A minibinder for a DUF402 domain-containing protein

An arginine projects from a strand of the target, a DUF402 domain-containing protein from Actinomycetes, placing a long, charged side chain beside a patch of small alanines. A 66-residue minibinder was modelled against this site. All structures and outcomes here came from computational prediction, and none was measured experimentally.

Target sequence: MGRGGAVGAAGSGTERAALVAFRDHGFTPVAARLIDNLLYSDQIYHRHDGPRRYFWLIEEDVQLVYEPFGWRNEWYVDVVSFVSEDRGGLPLFTVHDRYLDLVVEGMGPTYRAVDLDEAGEALVSGSLNAHELRLALTATQRFTDAYLHRGAVFPPPAVARAFSADHDYPNWCEAAASPPS

Starting binder: MEKNLTPEQKQFLEQVKELVELFKKQASPAGIKLLVELQKEQVKAAFPDDPEFQELVEKYLDKFAQ

Predicted starting complex, target first:
Amino acid sequence: MGRGGAVGAAGSGTERAALVAFRDHGFTPVAARLIDNLLYSDQIYHRHDGPRRYFWLIEEDVQLVYEPFGWRNEWYVDVVSFVSEDRGGLPLFTVHDRYLDLVVEGMGPTYRAVDLDEAGEALVSGSLNAHELRLALTATQRFTDAYLHRGAVFPPPAVARAFSADHDYPNWCEAAASPPS
Amino acid sequence: MEKNLTPEQKQFLEQVKELVELFKKQASPAGIKLLVELQKEQVKAAFPDDPEFQELVEKYLDKFAQ
């Protein structure tokens, strides 16, 4: 769950100012943009050569990042949950990791689940309770059915529309020719 | 501005400009001040070895904090 409050925007698809807080920034709020159920923000971490656009589908409980490591033509899809609050008149979304991750090759449909053992360890240790795991598995099933199974289109259309060519990163639609011929 | 920007710096600056335009339309003065503070932190984290670029971005942001 974790959907924010009702949207009172005048027009569907109007972009709104927002804030997001997630673990990679130590839960310190950063600027974000919100359009319908898509939240996104350009962030630079560690050894990245430039910004990476982080995408969150708030109603679908996932975070998506293309090429976080910069050389594999992969999307990382993290199952997450959201808590929303008002901060200075702006929606602030706090993102909590739910341990389940998918790695999608190129435009899909090939993907692999990763860190399933970590989700199991989290359940045993109590870092993740049974209810949270059930929601994470539900989100995983819904996401894979919507975007990866049976001829579905990946990345999600809302993400694809917000994935801008203004990044100098290799074109993710063309980055399947490794190794070089 | 006389500095030649790298492609990464151009991308960062363009993102900052887009955020400023969005926040100007929708955010309160407090929200605009918050944006400015956050972007100043981000440029220092993203480009720690380029104080000239940091200063360029900070000057741009200060213009909108008025």

The binder met the site mainly through two helices and the loop between them. Each variant made one substitution in the best design so far and was compared with that design.

L22D changed binder Leu22, which lay in the first helix against target Glu15, Arg16, Ala17 and Arg33. The variant ranked worse and could not be placed on the target with confidence. Despite the nearby arginines, this spot probably needs more nonpolar surface than a short, charged aspartate offers.

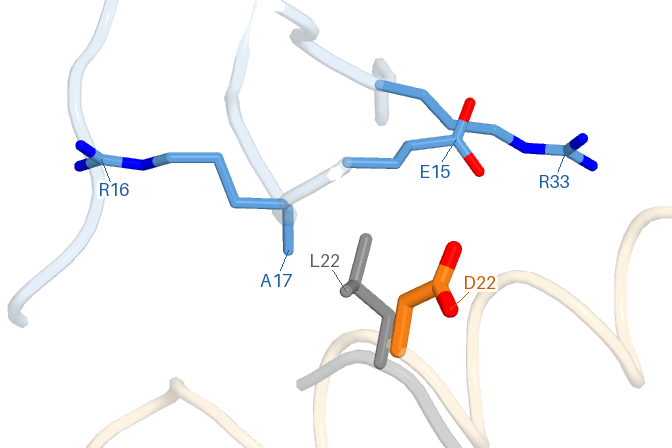
L22D beside target Glu15, Arg16, Ala17 and Arg33, with the old side chain gray, the new one orange and target residues blue. These views use one predicted model apiece and draw its polar contacts as dashes; the discussion ignores those that don't recur across predictions.

E18Q replaced a first-helix glutamate that formed a salt bridge with target Arg33 but also sat near the like charge of target Asp166. It was predicted to be neutral and was not kept. The glutamine rested against Asp166 without the salt bridge, so a lost attraction and a relieved repulsion may have cancelled.

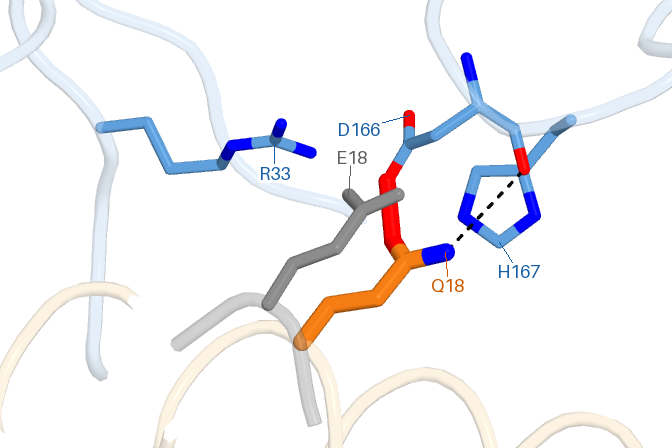
E18Q with target Arg33, Asp166 and His167.

L19K put lysine in place of binder Leu19, a first-helix residue in contact with target Ala31. This ranked worse, and no reliable binding arrangement emerged. A charged group is likely to be costly so close to an alanine, which offers it no partner.

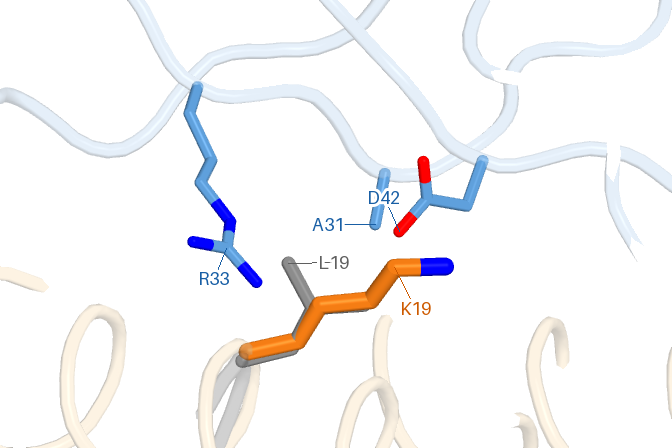
L19K overlaid on the earlier design's pose, with target Ala31, Arg33 and Asp42.

Q26L altered the binder's loop, where Gln26 hydrogen-bonded to the backbone of target Glu15 and Ala17 and leaned on Arg16. The prediction was deleterious, with the binder's position left uncertain. Leucine's side chain cannot form hydrogen bonds and presumably suited this exposed backbone poorly.

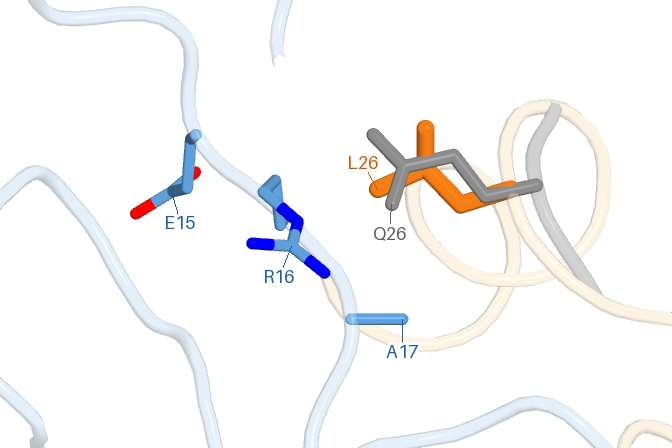
Q26L overlaid on the earlier design's pose, with target Glu15, Arg16 and Ala17.

L22F returned to the binder leucine that touched target Glu15, Arg16, Ala17 and Arg33. It ranked better and became the best design so far. Phenylalanine kept the same neighbours, although binder Glu18 lost its salt bridge to Arg33. The broad ring probably covered the alanine and the arginine stems more fully, supplying what aspartate had lacked.

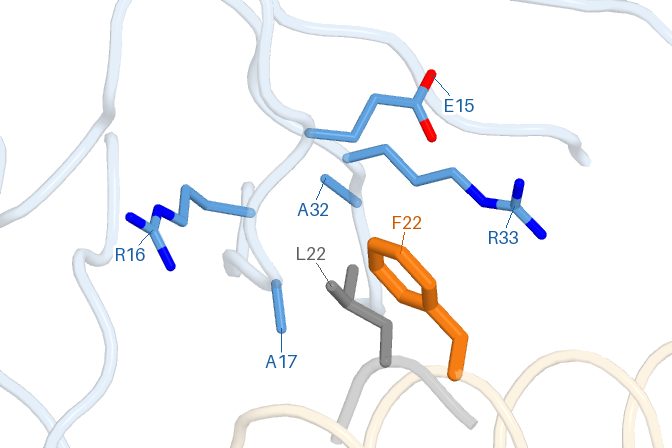
L22F among target Glu15, Arg16, Ala17, Ala32 and Arg33.

E41D shortened binder Glu41, a second-helix residue that only grazed target Thr28. The variant ranked worse, and its docking was uncertain. So slight a contact does not explain the loss, though aspartate's weaker preference for helices may have contributed.

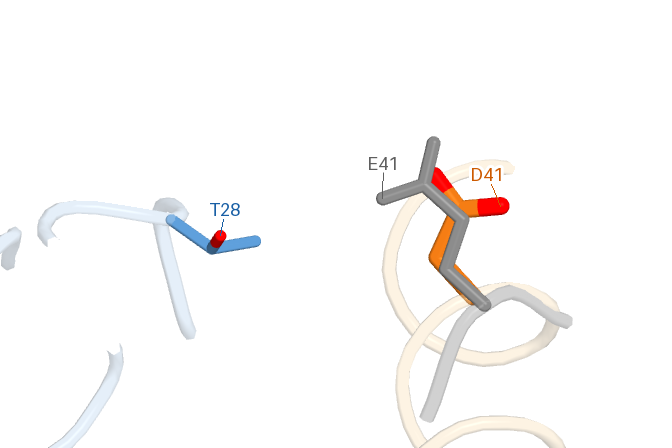
E41D near target Thr28.

Q26I placed isoleucine at the loop glutamine that bonded to the backbone of target Glu15 and Ala17. It was predicted to be strongly deleterious, and no dependable complex was found. Like leucine, isoleucine offers that backbone no polar partner, and its branching near the main chain may also have strained the loop.

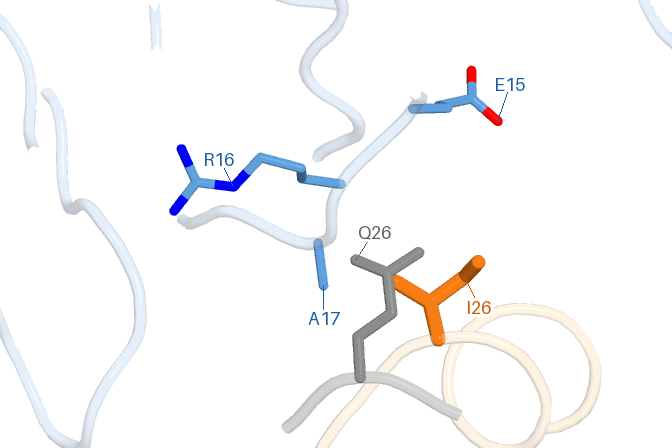
Q26I with target Glu15, Arg16 and Ala17.

Q26N shortened the same glutamine, with its backbone hydrogen bonds and its contact with target Arg16, by one carbon. The ranking was essentially unchanged, and Gln26 stayed. Asparagine only brushed target Glu15 and Ala17, so the hydrogen bonds were dispensable in this design. A small polar group may simply be easier to accommodate here than a hydrophobic one.

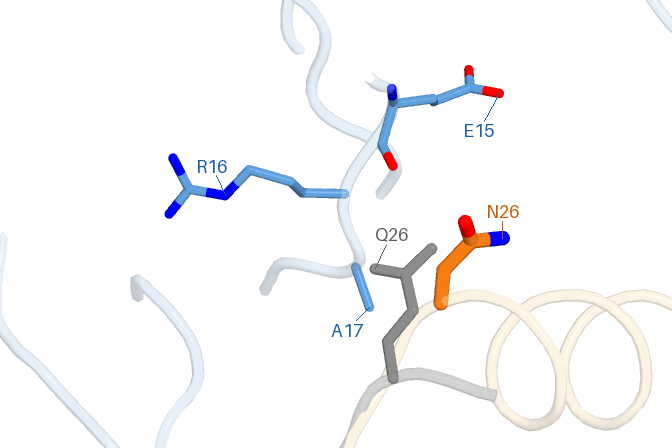
Q26N with target Glu15, Arg16 and Ala17.

E41Q removed the charge from binder Glu41, at the edge of target Thr28, while preserving its length. This was predicted to be deleterious and left the binding mode unresolved. The contacts again gave no explanation, but neither charge alone, as in aspartate, nor length alone had replaced glutamate.

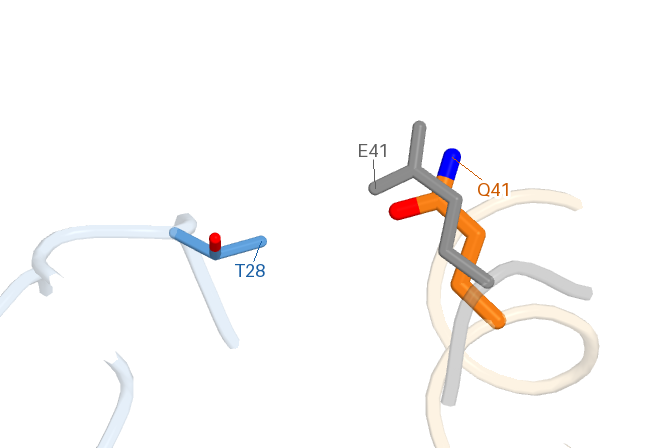
E41Q near target Thr28.

E41R reversed the charge of that glutamate, which had little contact with target Thr28. The variant ranked far worse, without a trustworthy placement. Glu41 may support the binder's own fold or its overall charge balance, though the interface contacts could not establish either.

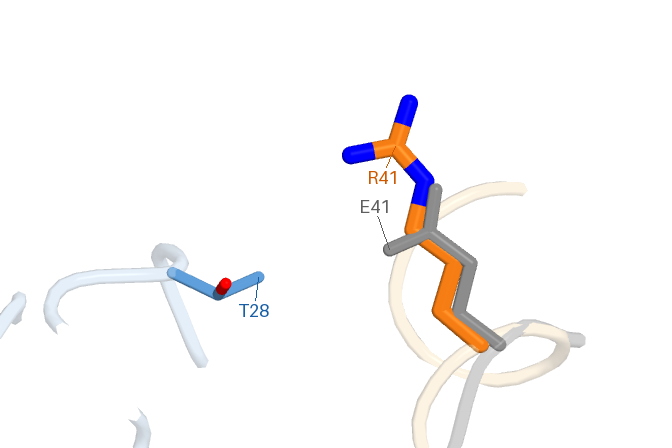
E41R near target Thr28.

L19Q exchanged the binder leucine lying on target Ala31 for glutamine. The predicted effect was neutral, and leucine was retained. Glutamine maintained the Ala31 contact, suggesting that an uncharged side chain of similar size can serve even when it is polar.

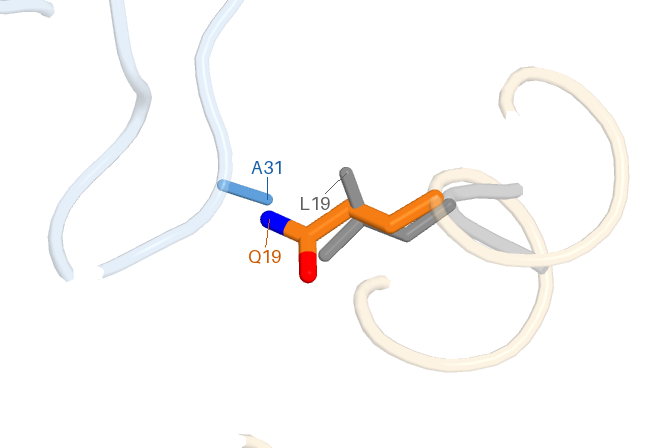
L19Q against target Ala31.

L19F set an aromatic ring at the same binder position, over target Ala31. It ranked far worse, and the model could not settle on a bound position. Since leucine and glutamine both fitted, the space was probably too tight for a rigid ring.

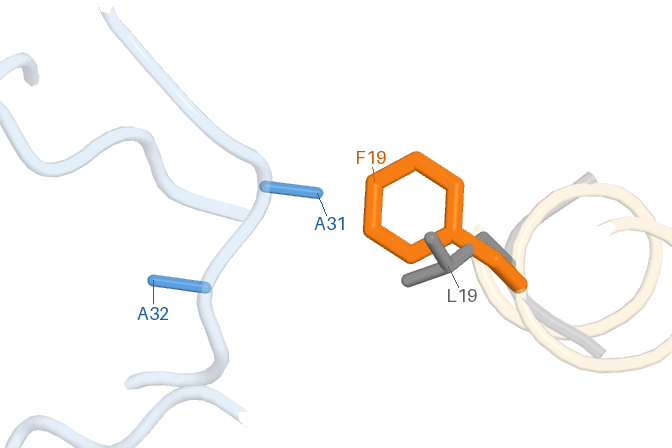
L19F overlaid on the earlier design's pose, with target Ala31 and Ala32.

L38I changed binder Leu38 in the second helix, which in the best design so far contacted target Pro29. The substitution was predicted to be strongly beneficial and was carried forward alongside L22F. Isoleucine reached both Pro29 and Val30, restoring a Val30 contact that leucine had made in the starting design. The two side chains are isomers, so the gain probably came from a better match of shape to this nonpolar patch.

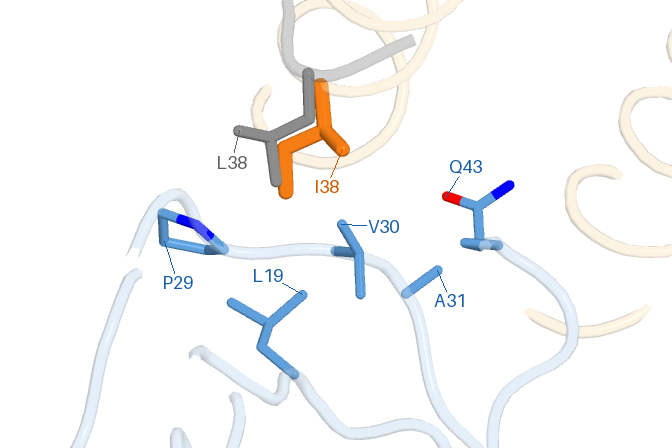
L38I with target Leu19, Pro29, Val30, Ala31 and Gln43.

I38F enlarged the new binder isoleucine that sat against target Pro29 and Val30. The result ranked far worse, with no convincing docked structure. Hydrophobicity was evidently insufficient, and the ring may have held the second helix away from the target.

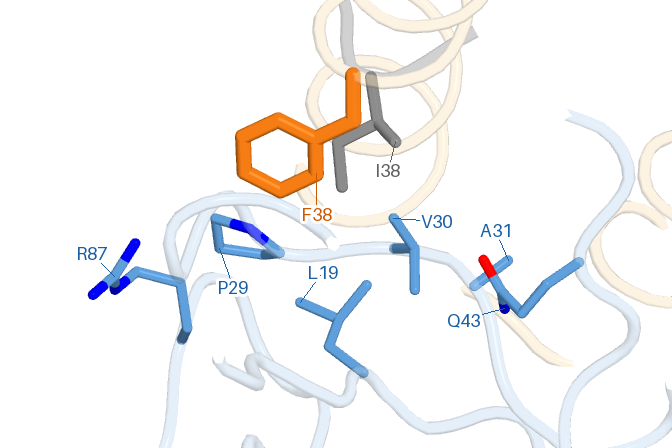
I38F with target Leu19, Pro29, Val30, Ala31, Gln43 and Arg87.

L34I altered a second-helix leucine that touched the target's Leu19 and Arg87. It ranked about level and was not adopted. Isoleucine kept both neighbours. Elsewhere, binder Glu18 regained its salt bridge with target Arg33, binder Ser28 hydrogen-bonded to the backbone of target Gly88, and binder Ala30 met that same glycine. These additions brought no net gain, and either aliphatic shape appeared to fit.

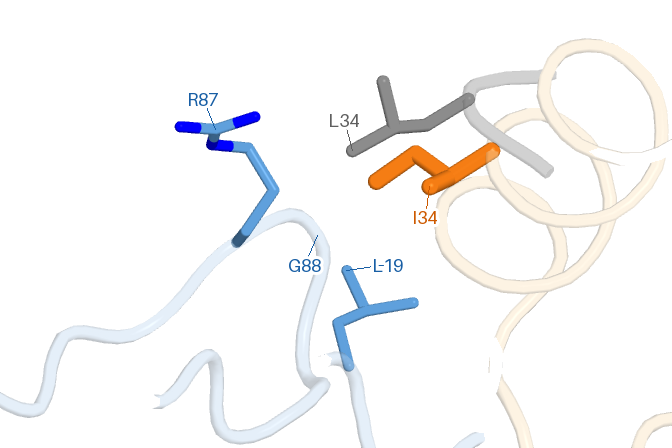
L34I with target Leu19, Arg87 and Gly88.

Q26N was then tried with Ile38 present, where binder Gln26 still bonded to the backbone of target Glu15 and Ala17 and lay against Arg16. This time it ranked worse. Asparagine again made only glancing contact with Glu15 and Ala17, so the contacts do not account for the different outcome. Glutamine's reach may have mattered more once the second helix fitted differently.

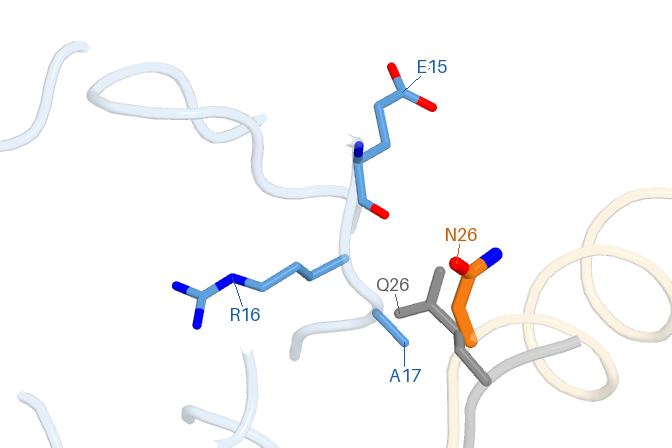
Q26N in the Ile38 design, with target Glu15, Arg16 and Ala17.

The best design overall carried L22F and L38I. It ranked far better than the start, and its interface was predicted with confidence.

Final binder: MEKNLTPEQKQFLEQVKELVEFFKKQASPAGIKLLVEIQKEQVKAAFPDDPEFQELVEKYLDKFAQ

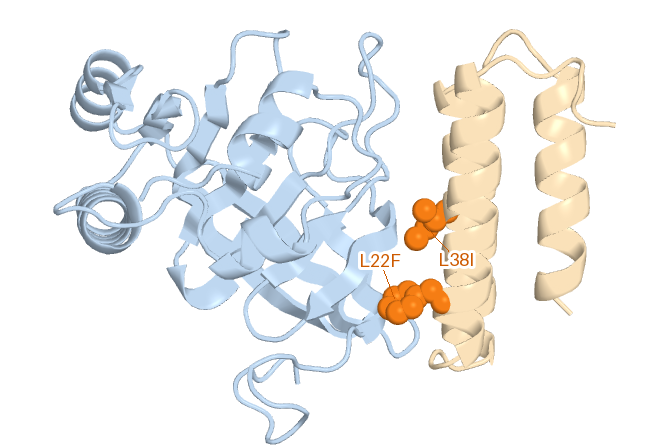
The final complex, with the target pale blue, the binder pale orange and the side chains that differ from the start as orange spheres.

For this target, the predictions favor closely fitted nonpolar side chains at two binder positions: an aromatic ring at 22, across target Ala17 and the flanking Arg16 and Arg33, and isoleucine at 38, against target Pro29 and Val30. They also favor a medium-sized, uncharged residue at 19 over target Ala31, leucine or isoleucine at 34, and glutamine at 26 to reach the backbone of target Glu15 and Ala17. Glutamate was preferred at 41 for unclear reasons, whereas the salt bridge from binder Glu18 to target Arg33 appeared optional.

Other modelled contacts were never tested by substitution. Binder Phe23 covered target Ala17, Ala31 and Leu90, and binder Gln11 and Phe12 met target Pro51 and Tyr45, respectively. Hydrogen bonds joined binder Gln15 to target Tyr45, binder Gln39 to target Gln43, and the backbones of binder Gly31 and target Gly88.

The predictions argue against aspartate at binder position 22, lysine at 19, phenylalanine at 19 or 38, hydrophobic residues at 26, and shortening, neutralizing or reversing the charge of Glu41.